The target was nodulation protein NolA from Actinomycetes, possibly a single domain: MRIGELSRATGASPRSLRYYEEQGLLGTQRTGTGHRRYGADAPTVVGHIRAMLAAGLPTAVIRQVLPCVEGPGPQVNSCVSDLLRDRLHDIETQIGTLETAHTALAGLLASTAPAVR

The starting antibody Fv, numbered sequentially along each chain: VH: DVQLQESGPSLVKPSQTLSLTCSVTGDSITDEFWSWIRKFPGNRLEYMGYVYFNGNTYYNPSLKSRISITRDTSKNQYYLDLNSVTTEDTATYYCANESLSYWGQGTLVTVSA VL: DIVLTQSPATLSVTPGNSVSLSCRASQSVGTDLHWYQQKSHESPRLLIKFANKLQSGIPSRFSGSGSGTDFTLSINSVETEDFGMYFCQQDRGANYTFGGGTKLEIK

The two are predicted to dock like this:
């Protein structure tokens, strides 16, 4: 598929798709007319890239993780699992902090409800 | 083309917070990470960390307790806050994209009493 | 952290001659090794990505080679505009690191 088709299929801009290629994350081939072509699995690969970016992983880490994820089913080898666990732990900590803040605010609002006269 | 420019104070006292702004102009690069790097006297370069468009960050572990990188999408700006500075934080500070293919001009920040 | 050791620290060369700059990593970085030039009072300029991929706008007299732990930047027929600092940088490790640099100066 061409870059425009891949962009529409994934929501990634053509500029982002070229950046992923430049960072060694996305393979392409050139046609006889010089246009970029992407294989049938490219939308799935871009989906993985964008999910990992959203989790705060830099493209250099994604470059190491993609071979593990693109195997037969989702797998992460031991070479990057500690990094992913650390990132997951950071996210879990943030969730806990937000839950505590939510509970405190809800309690304050309940205590300020108008009294019945 | 994308251009980056650092701004902020050139002198900071020990124990204070070093705060810098990176302004991004020109053709926009969306969906990309924005980095801070510093160059110490003696030509040692250190990668400090990045912020992603959605606000997610990565910090060099040696700085993780003192560093904050944030973004204001409405201003197309990124910020560096480095807390509790010492004279060892004297360096030229650069903003750049993640691939380090676009760099700002750099700003020298001196930490002294 | 992955330590990058650049050698020599300073390299004096007469314009027109060719040179090679070395970067050695403390552990394998595969091909995740990149080269930068920094002239006085300028920001770093990316020359080569992934050990050997010459960047757009960089003269063809620059080339890179190597993989794993040993990398070389070569400049064929050095020109006066090439004098300055050269750094290698790796992004294989979780923490990106730079080499200490090689100063290329006129002999």
């Amino acid at each position: 598929m061409r870059i425009g088709e891949l962009s529409r299929a994934t929501g990634a801009s053509p500029r982002s798709l070229r950046y992923y290629e430049e960072q060694g994350l996305l393979g392409t081939q050139r046609t006889g007319t010089g246009h970029r072509r992407y294989g049938a699995d490219a939308p799935t690969v871009v989906g993985h890239i964008r999910a990992m970016l959203a989790a705060g992983l830099p493209t250099a880490v994604i470059r190491q993780v993609l071979p593990c994820v693109e195997g037969p089913g989702p797998q992460v080898n031991s070479c990057v699992s500690d990094l992913l666990r650390d990132r997951l732990h950071d996210i879990e900590t943030q969730i806990g902090t937000l839950e505590t803040a939510h509970t405190a605010l809800a309690g304050l609002l309940a205590s300020t409800a108008p009294a019945v006269r | 083309d994308v251009q980056l420019q650092e701004s902020g104070p050139s002198l900071v006292k020990p124990s204070q917070t070093l705060s810098l702004t990176c302004s991004v102009t020109g053709d926009s690069i969306t969906d990309e990470f924005w980095s801070w790097i510093r160059k110490f006297p003696g030509n040692r370069l250190e990668y400090m960390g990045y912020v992603y468009f959605n606000g997610n960050t990565y910090y060099n572990p040696s700085l993780k307790s003192r560093i904050s990188i944030t973004r204001d999408t409405s201003k197309n700006q990124y910020y560096l806050d480095l807390n509790s500075v010492t004279t060892e934080d004297t360096a030229t500070y650069y903003c750049a994209n993640e691939s380090l293919s676009y760099w700002g001009q750099g700003t020298l920040v001196t930490v002294s009493a | 952290d992955i330590v990058l050791t650049q050698s020599p620290a300073t390299l004096s060369v007469t314009p027109g001659n060719s040179v090679s700059l070395s970067c050695r990593a403390s552990q394998s970085v595969g091909t995740d090794l990149h080269w930068y030039q920094q002239k006085s009072h300028e920001s770093p300029r990316l020359l080569i990505k992934f050990a050997n991929k010459l960047q757009s706008g960089i003269p063809s007299r620059f080339s890179g080679s190597g993989s794993g732990t040993d990398f070389t930047l070569s400049i064929n027929s050095v020109e006066t505009e090439d004098f300055g600092m050269y750094f290698c940088q790796q992004d294989r490790g979780a923490n990106y690191t730079f080499g200490g640099g090689t100063k290329l100066e006129i002999k």

All structures and binding outcomes were computed, and none was measured experimentally.

Trial 1 changed heavy-chain Tyr52 to Ala and light-chain Asp91 to Pro, and predicted binding was weaker than for the starting design. Ala52 lost the ring's packing against target Leu53. Asp91 had rested on target Ala60 and formed a salt bridge with target Arg63, whereas proline only grazed both. Either loss could have mattered.

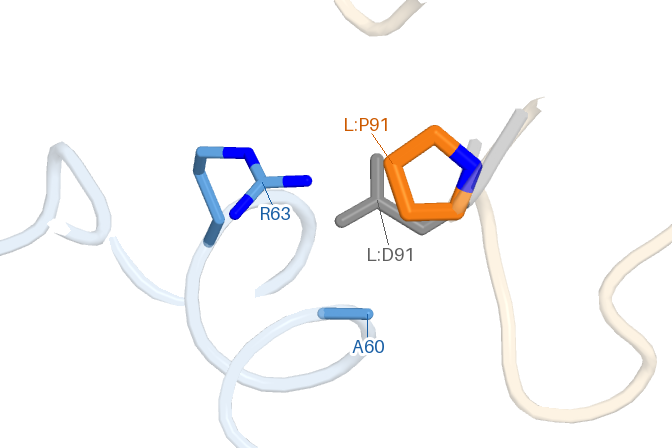
Light-chain Asp91 to Pro, with the old side chain gray, the new one orange, and target Ala60 and Arg63 blue. Only one of the repeated predictions is pictured each time, with dashes for its possible hydrogen bonds; the text counts only contacts that most of the models share.

Trial 2, heavy-chain Ile29 to Val and Asn54 to Asp, came out far behind in the prediction. Ile29 had made no steady contact, but Asn54 had hydrogen-bonded to the backbone of target Ala54. Aspartate lacks asparagine's hydrogen-bond donor, a possible cause, although the variant could not be placed reliably.

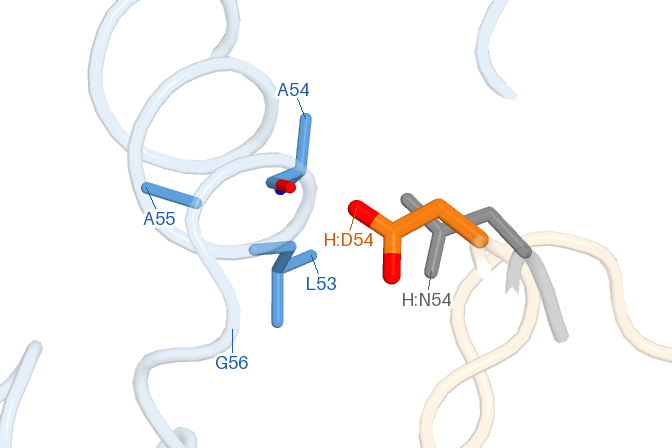
Heavy-chain Asn54 to Asp, overlaid on the earlier pose, beside target Leu53 through Gly56.

In trial 3, heavy-chain Ser99 to Gln and light-chain Arg92 to Thr were predicted to be very damaging. The original residues had lain against target Tyr19 and Gln64, respectively, and hydrogen-bonded to them through their backbones. The new complex was too uncertain to show what survived.

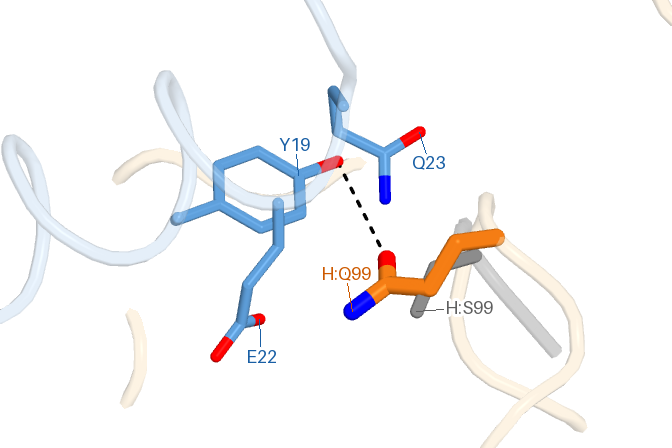
Heavy-chain Ser99 to Gln near target Tyr19, Glu22 and Gln23.

Trial 4 paired heavy-chain Ser99 to Pro with light-chain Asp91 to Ser, and predicted binding was much weaker. No dependable pose emerged, but proline could have distorted the loop beside target Tyr19, and serine lacked the charge that had complemented target Arg63.

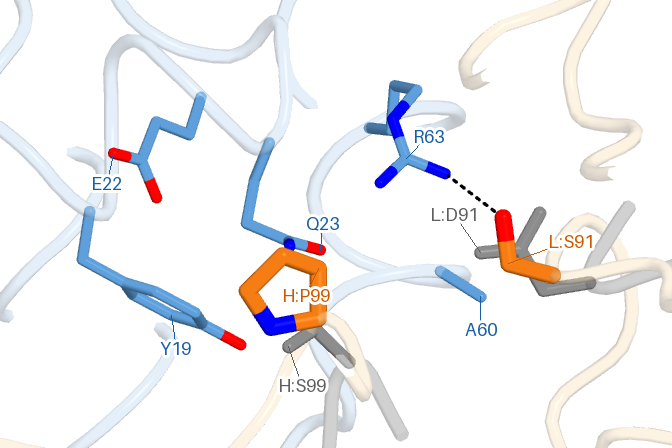
Light-chain Asp91 to Ser and heavy-chain Ser99 to Pro, with target Tyr19, Ala60 and Arg63.

Heavy-chain Glu32 to Asp and Glu98 to Asp put trial 5 far behind in the prediction. Glu32 had leaned on target Tyr19, while Glu98 had hydrogen-bonded to target Tyr19, Thr59 and the backbone of Thr59 and Ala60. Both substitutions kept the charge, suggesting that reach mattered, though the new geometry was unresolved.

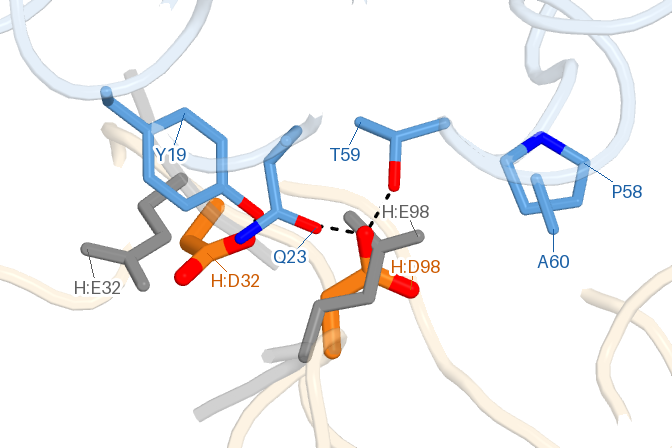
Heavy-chain Glu98 to Asp and Glu32 to Asp, with target Tyr19, Thr59 and Ala60.

Trial 6 combined heavy-chain Thr30 to Leu and Asn54 to Asp, giving much weaker predicted binding. Thr30 had only brushed target Arg15, so disruption of the bond from Asn54 to target Ala54 seemed the likelier cause. The model was too doubtful to confirm this.

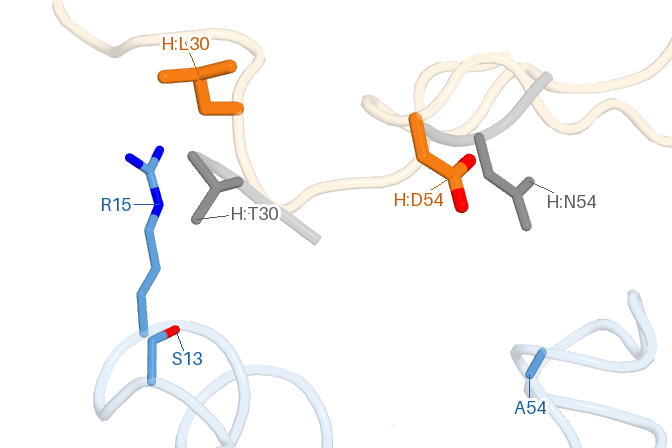
Heavy-chain Thr30 to Leu and Asn54 to Asp, with target Ser13, Arg15 and Ala54.

Trial 7, heavy-chain Ser99 to Ile with light-chain Phe50 to Tyr, was predicted to be highly damaging. Phe50 had packed against target Gln23 and Arg63, and Ser99 against target Tyr19. The larger replacements may have crowded this patch, but their contacts could not be established.

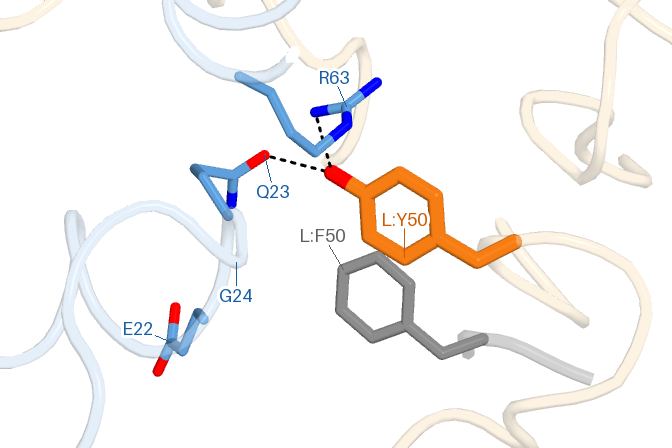
Light-chain Phe50 to Tyr beside target Gln23 and Arg63.

With heavy-chain Phe33 to Tyr and light-chain Phe50 to Tyr, trial 8 fell far behind in the prediction. Phe33 had covered target Leu53, Leu57 and Pro58. Burying a hydroxyl on this nonpolar surface could be costly, although the pose was unreliable and Tyr50 might equally have been responsible.

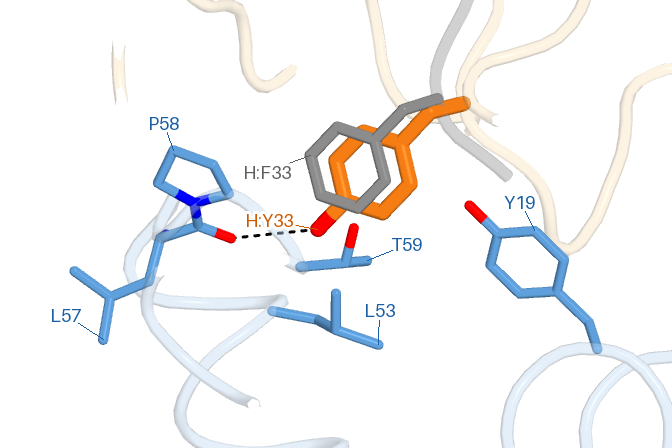
Heavy-chain Phe33 to Tyr near target Leu53, Leu57 and Pro58.

Trial 9 changed heavy-chain Tyr52 to Phe and Glu98 to Asn, and predicted binding was weaker. Phenylalanine kept the ring that had met target Leu53, whereas the shorter, neutral asparagine probably could not reproduce glutamate's hydrogen bonds around target Thr59. The new contacts remained uncertain.

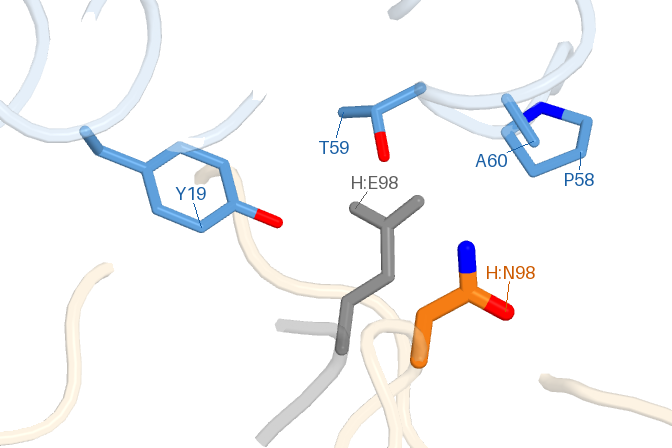
Heavy-chain Glu98 to Asn with target Tyr19, Pro58, Thr59 and Ala60.

In trial 10, heavy-chain Ser99 to Gln and light-chain Tyr96 to Val made predicted binding much weaker. Glutamine added bulk near target Tyr19, and valine removed the ring that had rested on target Ala60. Without a trustworthy pose, both explanations stayed tentative.

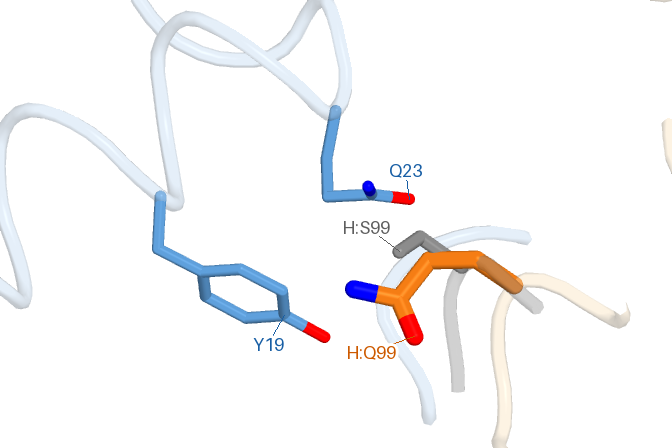
Heavy-chain Ser99 to Gln beside target Tyr19 and Gln23.

Trial 11, light-chain Phe50 to Met and Tyr96 to Arg, came out far behind in the prediction. Two contacting rings gave way to flexible side chains, and a positive charge may have suited nonpolar target Ala60 poorly. The modeling did not settle how this variant sat.

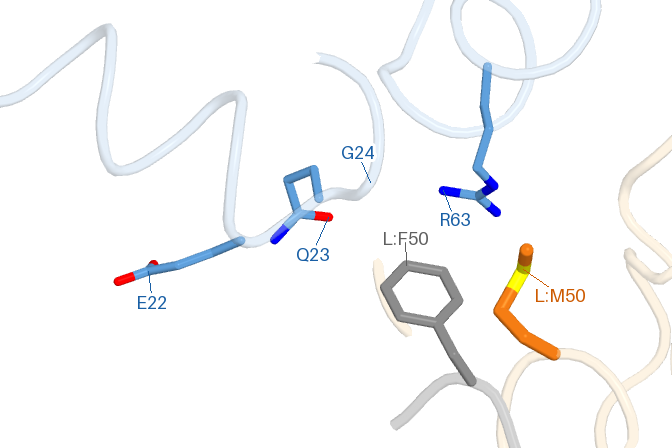
Light-chain Phe50 to Met near target Gln23 and Arg63.

Heavy-chain Phe33 to Ile and light-chain Arg92 to Ile were predicted to be damaging in trial 12. Isoleucine perhaps matched neither the flat ring against target Leu53, Leu57 and Pro58 nor the long arginine beside target Gln64, but its placement was unclear.

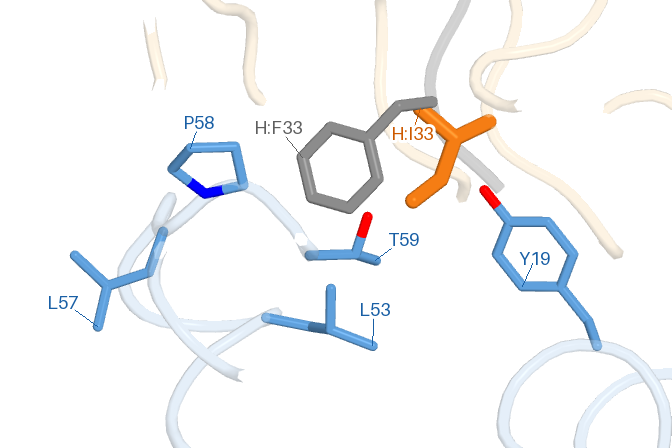
Heavy-chain Phe33 to Ile with target Leu53, Leu57 and Pro58.

Trial 13 introduced heavy-chain Ser99 to Thr and light-chain Phe50 to Leu, and predicted binding was weaker. Thr99 touched target Tyr19 and Gln23 but lost the backbone hydrogen bond to Tyr19. Leu50 kept contact with target Arg63 but not Gln23, and heavy-chain Glu98 lost its bond to target Ala60. These losses apparently outweighed the added packing. The starting Fv remained the best design so far.

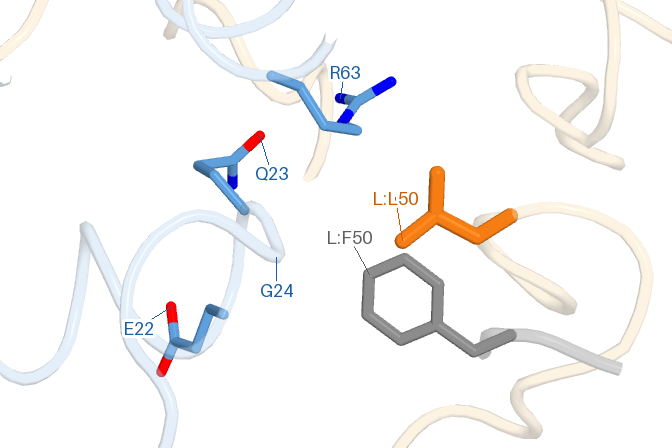
Light-chain Phe50 to Leu beside target Gln23 and Arg63.

Trial 14, heavy-chain Ile29 to Arg and Asn56 to Ser, came out ahead in the prediction. Unlike isoleucine, the long arginine reached target Arg15 and Tyr19, and heavy-chain Asp27 gained a backbone hydrogen bond to that Arg15. Ser56 gave up asparagine's bond to the target Ala54 backbone and most of its contact with target Gly56. The gains around Arg29 plausibly outweighed this, and both substitutions were carried forward.

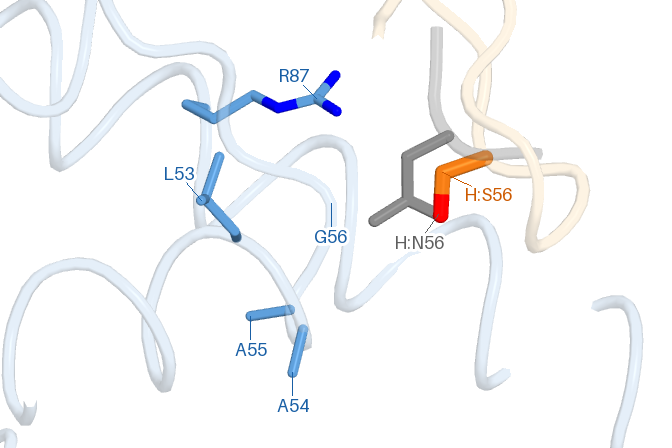
Heavy-chain Asn56 to Ser near target Ala54, Gly56 and Arg87.

Trial 15 added heavy-chain Tyr52 to Ser and light-chain Ala94 to Phe, a pair predicted to be advantageous over the best design so far. Ser52 lost tyrosine's packing against target Leu53 and Gly56. Where Ala94 had made no steady contact, however, Phe94 nestled against target Leu57, Pro58, Val61, Leu83 and Arg87. Heavy-chain Phe53 also gained contact with target Leu53 and Ala54. Covering more hydrophobic surface probably helped, though neither substitution was tested alone. Both were kept.

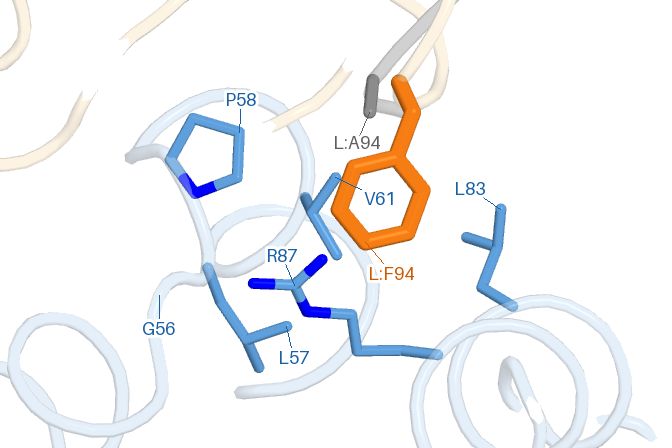
Light-chain Ala94 to Phe with target Leu57, Pro58, Val61, Leu83 and Arg87.

Trial 16 changed heavy-chain Asp31 to Val and Asn54 to Asp, and predicted binding was much weaker than for the best design so far. Valine lost aspartate's hydrogen bonds to target Ser16 and Tyr20, while Asp54 merely skimmed target Ala54 instead of bonding to it. Heavy-chain Ser99 also lost its hold on target Tyr19, suggesting wider loosening. Neither substitution was kept.

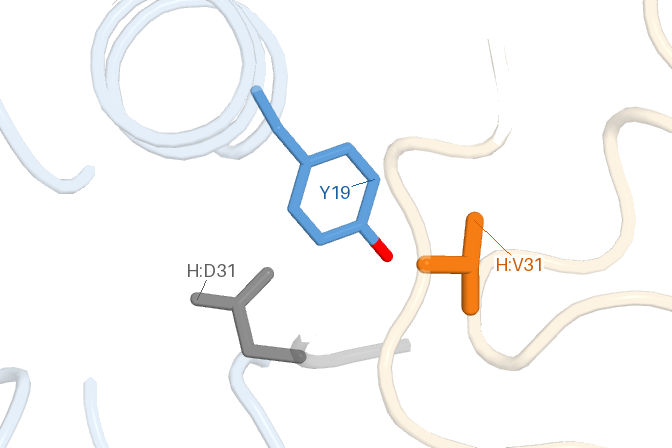
Heavy-chain Asp31 to Val near target Tyr19, with the earlier binder overlaid on the new pose.

The best design overall came from trial 15 and finished far ahead of the start in the prediction, with moderate confidence in its interface. It carried heavy-chain Ile29 to Arg, Tyr52 to Ser and Asn56 to Ser, plus light-chain Ala94 to Phe: VH: DVQLQESGPSLVKPSQTLSLTCSVTGDSRTDEFWSWIRKFPGNRLEYMGYVSFNGSTYYNPSLKSRISITRDTSKNQYYLDLNSVTTEDTATYYCANESLSYWGQGTLVTVSA VL: DIVLTQSPATLSVTPGNSVSLSCRASQSVGTDLHWYQQKSHESPRLLIKFANKLQSGIPSRFSGSGSGTDFTLSINSVETEDFGMYFCQQDRGFNYTFGGGTKLEIK

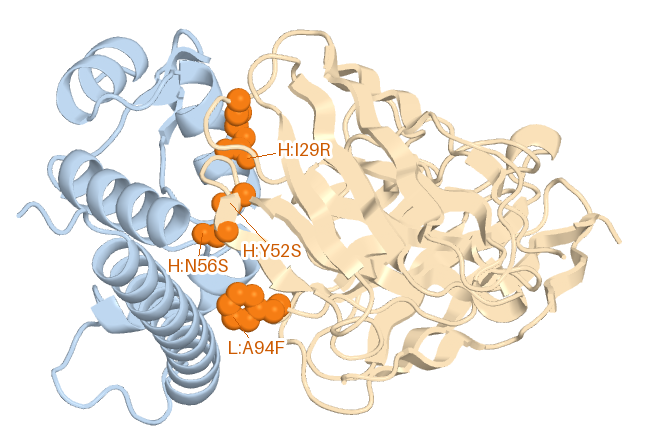
The final complex, with the target pale blue, the binder pale orange and the substituted side chains as orange spheres.

The predictions favored aromatic rings over the target's nonpolar surface around Leu53, Leu57, Pro58 and Val61, supplied by heavy-chain Phe33 and Phe53 and light-chain Phe94. Light-chain Phe50 and Tyr96 added rings against target Arg63 and Ala60, and the long heavy-chain Arg29 extended the interface toward target Arg15. The favored polar anchors were heavy-chain Asp31 at target Ser16 and Tyr20, heavy-chain Asn54 at target Ala54, heavy-chain Glu98 at target Tyr19 and Thr59, and light-chain Asp32 and Asp91 at target Arg63. Heavy-chain Tyr52 and Asn56 could become serine alongside gains elsewhere.

Because substitutions always came in pairs, individual blame remained uncertain. The predictions nevertheless argued against aspartate at heavy-chain position 54, shortening heavy-chain Glu98, enlarging or stiffening heavy-chain Ser99, neutralizing light-chain Asp91, and replacing heavy-chain Phe33 or light-chain Phe50, Arg92 or Tyr96.